The surface covered by the binder was a stretch of β-strands and adjoining loops on a serine/threonine protein kinase from Eupercaria, where hydrophobic side chains lay among charged ones. The binder was a nanobody, a single antibody domain with three variable loops, CDR1 to CDR3. All structures and binding effects described here came from computational prediction, with no laboratory test behind them.

Target sequence: MAVFKPENVEDFYEIGEVLGSGHFAQVRKVRERATGTYWAGKFLKIRKNTCSRLGLDRSRLEEEVDILHAIQHPNIITLKDVFESRAEVVLVLEL

Starting nanobody: QVQLQESGGGLVQPGGSLRLSCAASGSISGTITMGWYRQTPGNQRELVATIPSDGDTNYADSLKGRFTISRENAENTVYLQMNSLKPEDTAIYYCKYIILSSSLNIFAYWGQGTQVTVSS

Co-folded model of the target and the binder:
């Protein structure tokens, strides 16, 4: 099971330019402060309750994260980190 | 499906130059990073260079100054100019594209590889 970290992503990554945008998601270039390495940060809005339509279903996202974390294959991108705040999850992915 | 095709490899003498290119077959959009990697028998693929869509290139430290990566976004093509080639540069060179789809999924694609041999 992948661990959703409660820390602030900005403490570990410098948030850079937007690479793509959607209704409940934004992908940005991020730089890991410890190494200077660039990654993709996928910022996802997560709905707070099942009645809301203002975000993604957290349980479906958790399933996707678990699949990415378990699989190591050349054509499957690397999942580096997962961060969670009140209504947002950030996936740090291979760039 | 996206398929990547490298070209420009071959046999070259020490001190010579080669220019590799890699183009995507099929229609792709949203390429955010293009890159080159190389591999010798019995070893893992190693980074040579990457070029993100903003053009902020990254090179393996040992290769900086001899190799230059560039990209042509209109044609989804990446190039690697290799100068002052040495026998230790002999390897299979692979291109890699990172694609951001319109649904914001990120995919990695690898080429088939092109052989570069530096020998007298």
């Amino acid at each position: 099971m992948a661990v959703f970290k409660p820390e602030n992503v900005e403490d570990f990554y410098e948030i850079g330019e937007v690479l793509g945008s959607g209704h409940f998601a934004q992908v940005r270039k991020v730089r890991e402060r410890a190494t200077g390495t660039y990654w993709a940060g996928k910022f996802l809005k997560i709905r707070k309750n099942t009645c809301s339509r203002l975000g993604l279903d957290r349980s479906r996202l958790e399933e996707e994260v678990d699949i990415l974390h378990a699989i190591q294959h050349p054509n499957i991108i690397t999942l580096k980190d997962v961060f969670e705040s009140r209504a947002e999850v950030v996936l740090v992915l291979e760039l | 499906q996206v398929q990547l095709q490298e070209s420009g490899g071959g046999l070259v003498q020490p001190g010579g130059s080669l220019r590799l290119s890699c183009a995507a077959s099929g229609s792709i959009s949203g390429t955010i990073t293009m890159g080159w990697y190389r591999q010798t028998p019995g070893n893992q693929r190693e980074l040579v260079a990457t070029i993100p869509s903003d053009g902020d290139t990254n090179y393996a430290d040992s290769l900086k100054g001899r190799f230059t990566i560039s990209r042509e976004n209109a044609e989804n093509t990446v190039y690697l100019q290799m100068n002052s080639l040495k026998p230790e540069d002999t390897a299979i060179y692979y291109c890699k594209y990172i694609i951001l789809s319109s649904s914001l999924n990120i995919f990695a694609y690898w080429g088939q590889g092109t052989q570069v041999t530096v020998s007298s």

Numbering is sequential along each chain and follows no antibody scheme. Each design was made from, and compared with, the working design, meaning the best one up to that point.

## Design 1: K96Y and I106V

In the binder's CDR3, K96 formed a salt bridge with target E94, and I106 rested against target I77 and L93. With K96Y and I106V, predicted binding came out far weaker than for the starting nanobody. No reliable pose emerged. Losing a charge pair and shortening a hydrophobic side chain were both plausible causes.

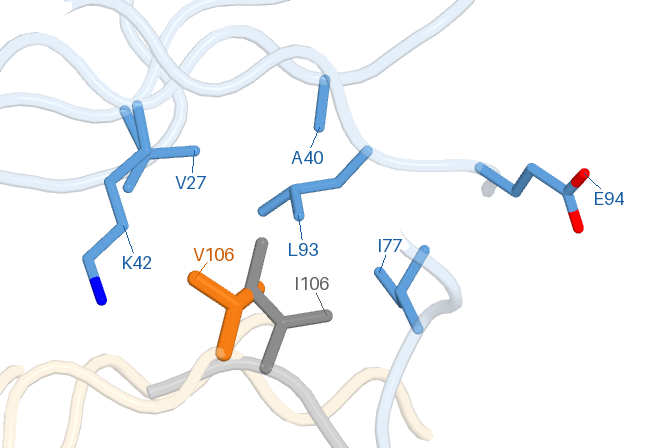
I106V is shown near target I77 and L93, with the old side chain gray, the new one orange and target residues blue. Throughout, dashed lines are the polar contacts of just the one model drawn; the discussion ignores those that don't recur across predictions.

## Design 2: D54N and A108L

Binder D54, in CDR2, paired with target K29 while lying near the like-charged E17; A108, in CDR3, only grazed target N75 and I77. The D54N and A108L substitutions sharply reduced predicted affinity. The complex could not be modelled with confidence. Asparagine cannot form a salt bridge, but a poorly fitting leucine could equally have been responsible.

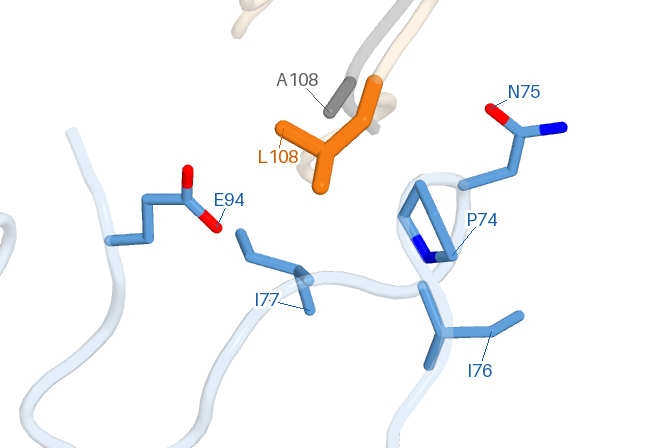
A108L is shown near target N75, I76 and I77.

## Design 3: L104G

The side chain of CDR3 residue L104 lay against target G20, S21, A25 and V27, and its backbone hydrogen-bonded to target K42. Introduced into this binder, L104G was a predicted improvement and was carried forward.

Glycine kept the backbone bond, and the pose shifted. Binder I32 moved from target L95 to V27, P52 reached L95, and S53 bonded to the backbone of L19, while L100 left L19 and I106 left L93. A more flexible loop may have allowed a better overall seating, although the contacts alone did not explain the gain.

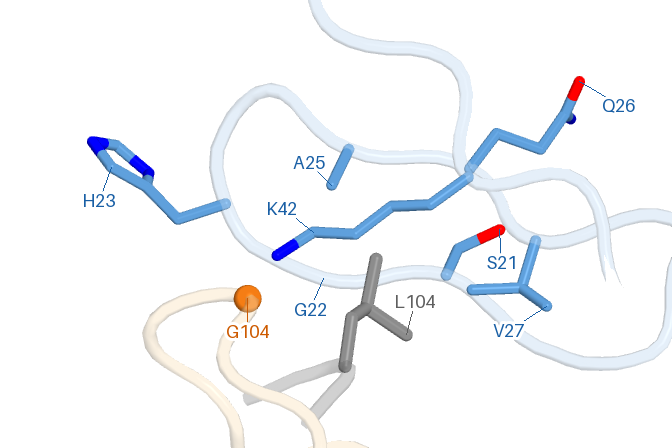
L104G is shown beside target S21, A25, V27 and K42.

## Design 4: P52R

In CDR2, P52 now sat against target L19 and L95. The binder bearing P52R was predicted to stick far worse than the working design. It had no dependable pose. A long, positively charged side chain probably suited neither the two leucines nor the target's nearby K29.

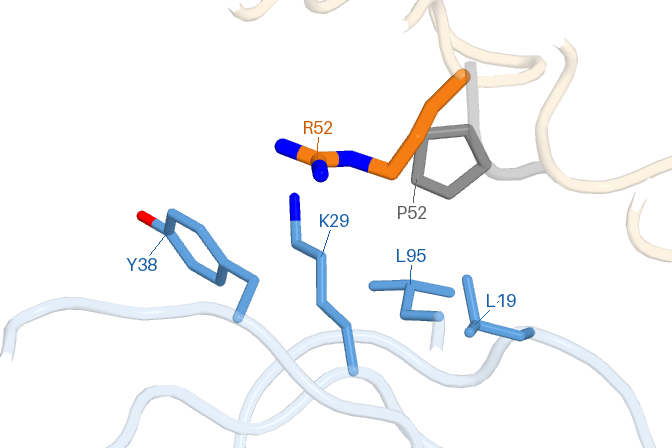
P52R is shown among target L19, K29, Y38 and L95.

## Design 5: L100P and I106P

Within CDR3, L100 contacted target G20, S21 and V27, and I106 contacted target K42 and I77. As a result of L100P and I106P, predicted affinity fell steeply, and no convincing pose was found. Proline restricts the backbone and lacks an amide hydrogen, so either substitution may have distorted the loop while also reducing its hydrophobic reach.

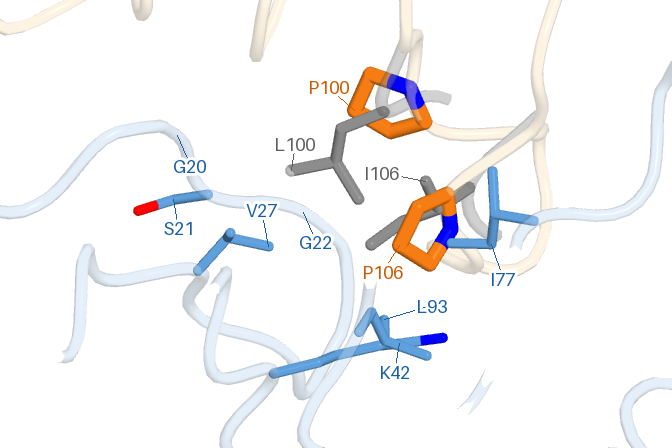
L100P and I106P, laid onto the earlier design's pose, are shown near target V27, K42 and I77.

## Design 6: I106L and A108I

Binder I106 leaned on target K42 and I77, while A108 touched target N75 and hydrogen-bonded to it through the backbone. The predicted effect of I106L with A108I was strongly favorable, and both entered the working design.

L106 kept contact with target I77, and I108 lay against N75 and I77, without alanine's backbone bonds. Fuller hydrophobic coverage of I77 was a likely reason, though neither substitution could be credited alone.

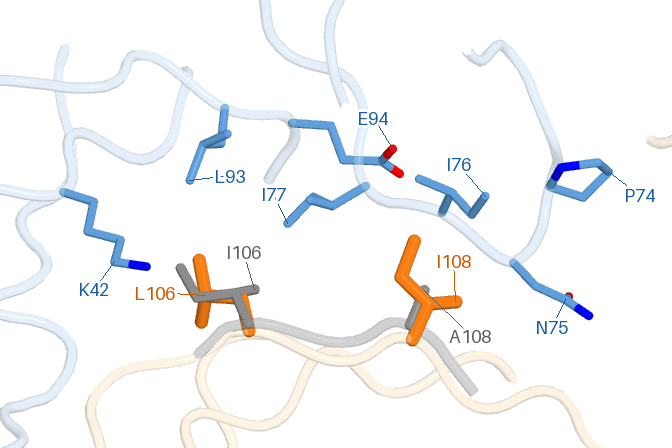
I106L and A108I are shown around target N75, I77 and L93.

## Design 7: I32M and D54H

In CDR1, I32 touched target L19 and V27; binder D54 lay against target L19 and K29, forming a salt bridge with the lysine. With I32M and D54H, predicted binding came out far weaker.

M32 contacted target L19 and L95, but H54 scarcely reached K29, and binder P52 and S53 lost their hold. New CDR3 contacts with target K42 and L93 evidently did not compensate. As in design 2, removing the acid may have loosened CDR2, but again a second substitution clouded the inference.

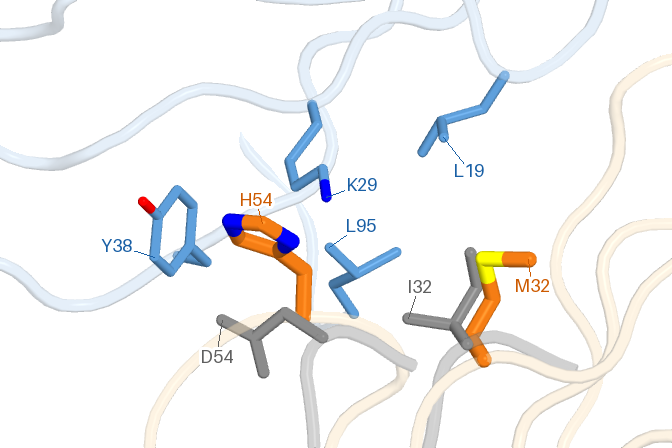
I32M and D54H, with the old binder laid onto the new pose, are shown near target L19, K29 and L95.

## Design 8: P52Y and G104L

Binder P52 rested on target L19 and L95, and G104 offered only its backbone bond to target K42. The P52Y and G104L substitutions enhanced predicted affinity, and both were kept.

Y52 spanned target K29, Y38 and L95, and L104 recovered its original contacts. Binder D56 gained a hydrogen bond to target Y38 and D54 met E17, while I32 lost its contacts and S53 its bond to L19. The aromatic ring may have seated CDR2 over a broader surface. Since removing L104 had earlier helped, its value here remained uncertain.

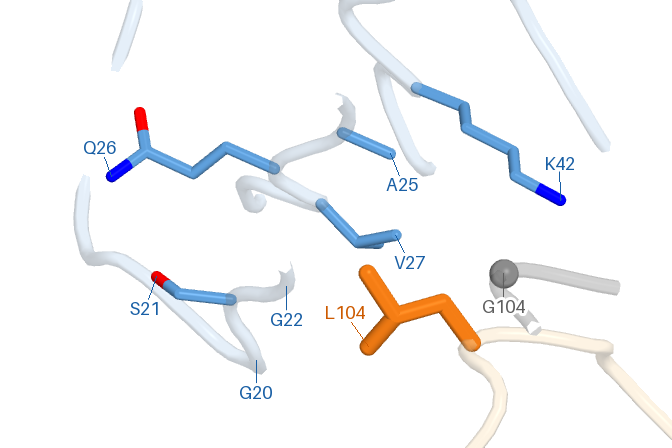
G104L is shown against target G20, S21, A25 and V27.

## Design 9: Y52W and L100I

Binder Y52 covered target K29, Y38 and L95, and L100 touched target L19 and V27. Introduced together, Y52W and L100I were a predicted setback.

Tryptophan added contacts with target L19, W39 and A40, and binder N58 reached Y38, but I100 kept only V27. Binder K96 lost its salt bridge, and I98 left target I77 and E94. Gains around CDR2 seemed to come at the expense of CDR3.

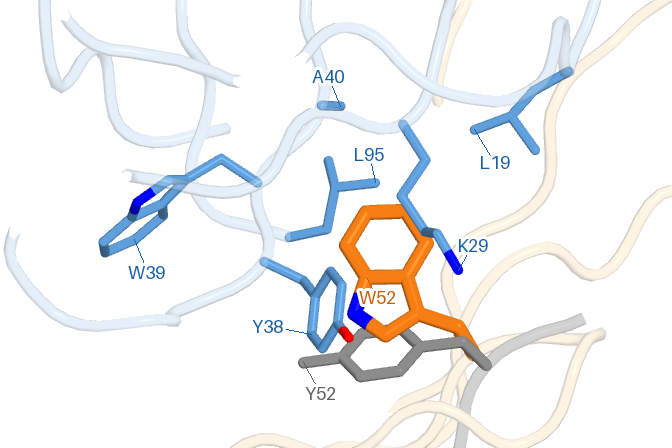
Y52W is shown among target K29, Y38, W39 and L95.

## Design 10: S53N and I108Y

In CDR2, S53 hydrogen-bonded to target E17; in CDR3, I108 lay along target N75, I76 and I77. The binder bearing S53N and I108Y was predicted to stick far worse.

N53 only brushed E17. Y108 kept isoleucine's partners and added backbone bonds to N75, but the binder's framework residue W110 lost its hydrogen bonds to target P74 and N75. The bulky ring may have displaced that neighboring anchor.

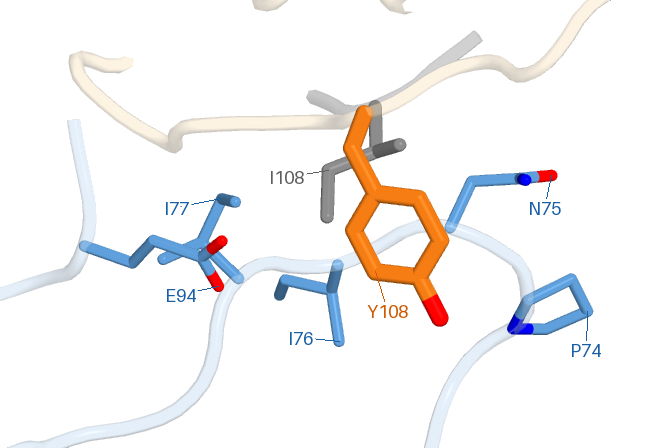
I108Y is shown beside target P74, N75, I76 and I77.

## Design 11: I32V

By this stage, binder I32 made no consistent contact with the target. With the I32V substitution, predicted affinity held about level, and the working design was retained. Valine made no lasting contact either, so the missing methyl group probably mattered little.

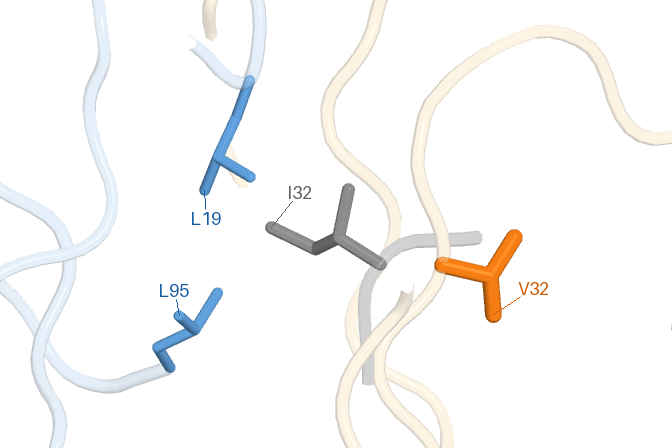
I32V is shown with target L19 and L95.

## Design 12: Y52F and L106I

Binder Y52 lay across target K29, Y38 and L95, while L106 contacted target I77 and L93. The predicted effect of Y52F with L106I was unfavorable.

F52 kept the same partners, but I106 hardly reached its own. Binder N58 gained target Y38, whereas the K96 salt bridge and the contact between binder I98 and target I77 disappeared. Isoleucine branches closer to the backbone than leucine and may have fitted less well, though the lost tyrosine hydroxyl could also have mattered.

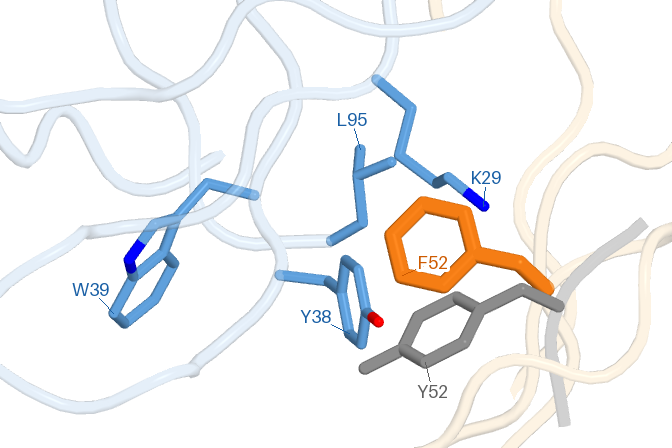
Y52F is shown beside target K29, Y38 and L95.

## Design 13: I98F and I108E

In CDR3, I98 sat against target I77, E94 and L95, and I108 against target N75, I76 and I77. With I98F and I108E, predicted binding came out far weaker.

F98 kept the same partners. E108 made backbone bonds to target N75 but placed a negative charge near target E94. Binder F107 and Y109 gained contacts, while W110 again lost its hydrogen bonds. Repulsion and a rearranged loop were likely contributors, with phenylalanine's share unresolved.

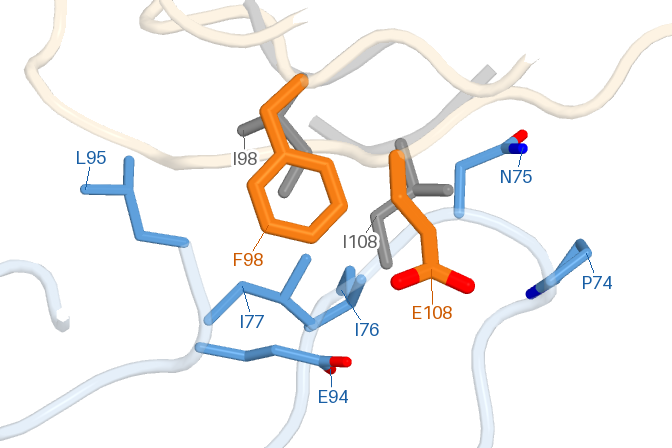
I98F and I108E are shown near target N75, I77, E94 and L95.

## Design 14: I98L and L106S

Binder I98 and L106 shared target I77, the former also touching E94 and L95, the latter L93. The I98L and L106S substitutions greatly reduced predicted affinity.

L98 retained its partners, but S106 instead hydrogen-bonded to target K42. The pose shifted, bringing further CDR3 bonds to K42 while binder Y52 and D56 left target Y38. The added polar contacts apparently could not replace the lost hydrophobic packing.

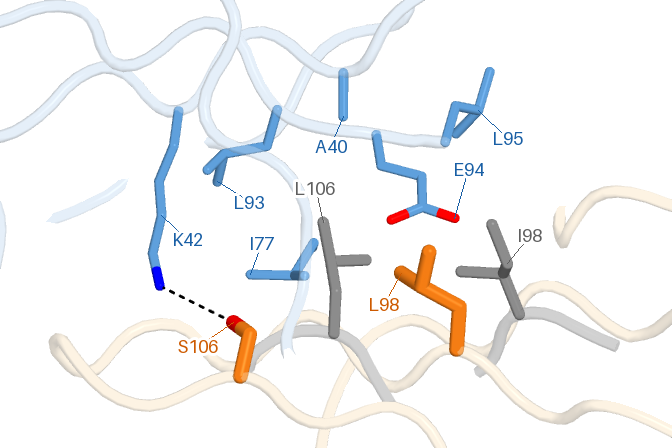
I98L and L106S are shown near target K42, I77, L93 and L95.

## Design 15: S53I and D54E

Binder S53 hydrogen-bonded to target E17, and D54 lay beside that glutamate while pairing with target K29. Introduced together, S53I and D54E were predicted to be roughly neutral and were not adopted.

I53 found no regular partner and binder D56 lost target Y38, but E54 preserved the salt bridge. This suggested that the serine's bond was dispensable and that either acid could serve at position 54.

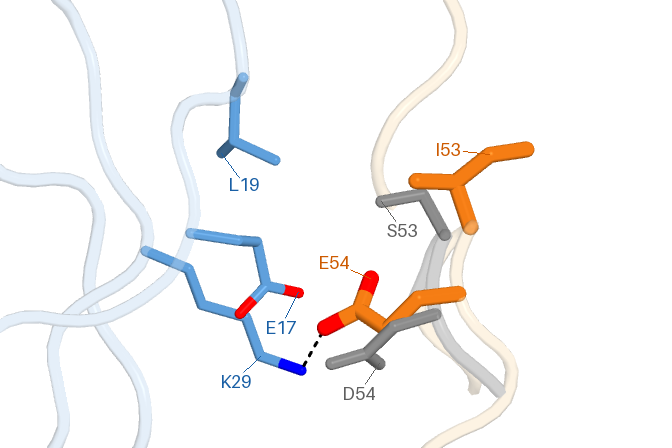
S53I and D54E are shown near target E17 and K29.

## Design 16: L106G

The side chain of binder L106 lay against target I77 and L93. The binder bearing L106G was predicted to stick far worse.

Glycine made only glancing contact with I77. Binder I108 gained a backbone bond to target N75, but I98 left I77 and W110 lost its bond to N75. This lone substitution suggested that leucine both covered the hydrophobic patch and steadied its neighbors.

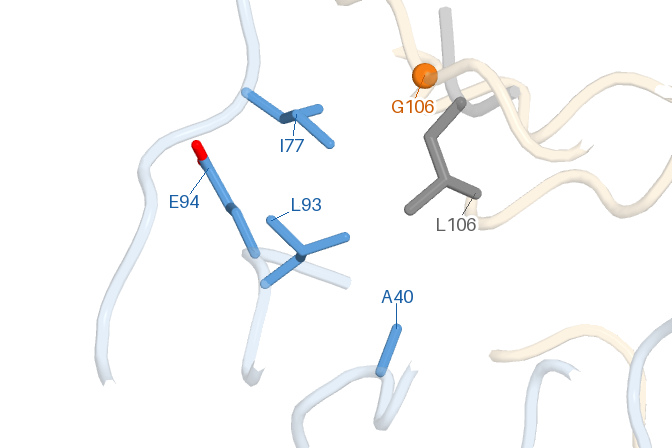
L106G is shown beside target I77 and L93.

## Design 17: K96S

Binder K96 formed its salt bridge with target E94. As a result of K96S, predicted affinity dropped sharply.

Serine, short and uncharged, made no stable contact; binder D56 also lost target Y38, and I108 lost I76. The charge pair probably helped position the whole binder, consistent with design 1.

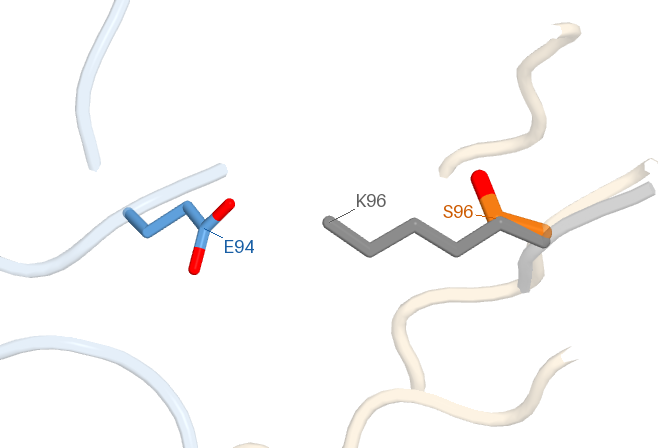
K96S is shown with target E94.

## What the target favored

The best overall was design 8, which differed from the start by P52Y, I106L and A108I, with position 104 back to leucine. It was predicted to bind far better than the starting nanobody, through a confidently modelled interface.

Final sequence: QVQLQESGGGLVQPGGSLRLSCAASGSISGTITMGWYRQTPGNQRELVATIYSDGDTNYADSLKGRFTISRENAENTVYLQMNSLKPEDTAIYYCKYIILSSSLNLFIYWGQGTQVTVSS

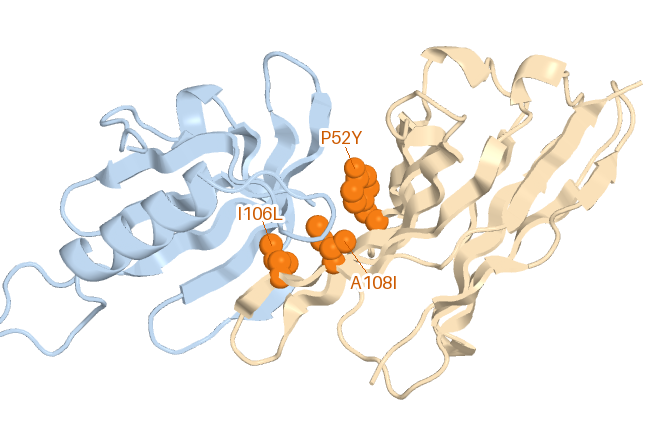
The whole final complex is shown with the target pale blue, the binder pale orange and side chains differing from the start as orange spheres.

The predictions favored a hydrophobic CDR3 supported by a charge pair. The clearest evidence was for binder L106 against target I77 and L93, and binder K96 opposite target E94. Binder I98 and I108 completed the cover around target I77, with W110 bonded to the adjoining loop, while L100 and L104 lay over target V27. Position 104 also tolerated glycine, which kept the backbone bond to target K42.

In CDR2, the predictions favored tyrosine at 52, across target K29, Y38 and L95, and an acid at 54 facing K29, although this evidence came from paired substitutions. Binder positions 32 and 53 appeared permissive in the final pose.

They argued against arginine at 52, glycine at 106 and loss of the lysine at 96. Less certainly, they disfavored serine at 106, prolines at 100 and 106, an uncharged residue at 54, and aromatic or acidic side chains at 108. New contacts seldom brought a predicted gain when established ones were lost in exchange.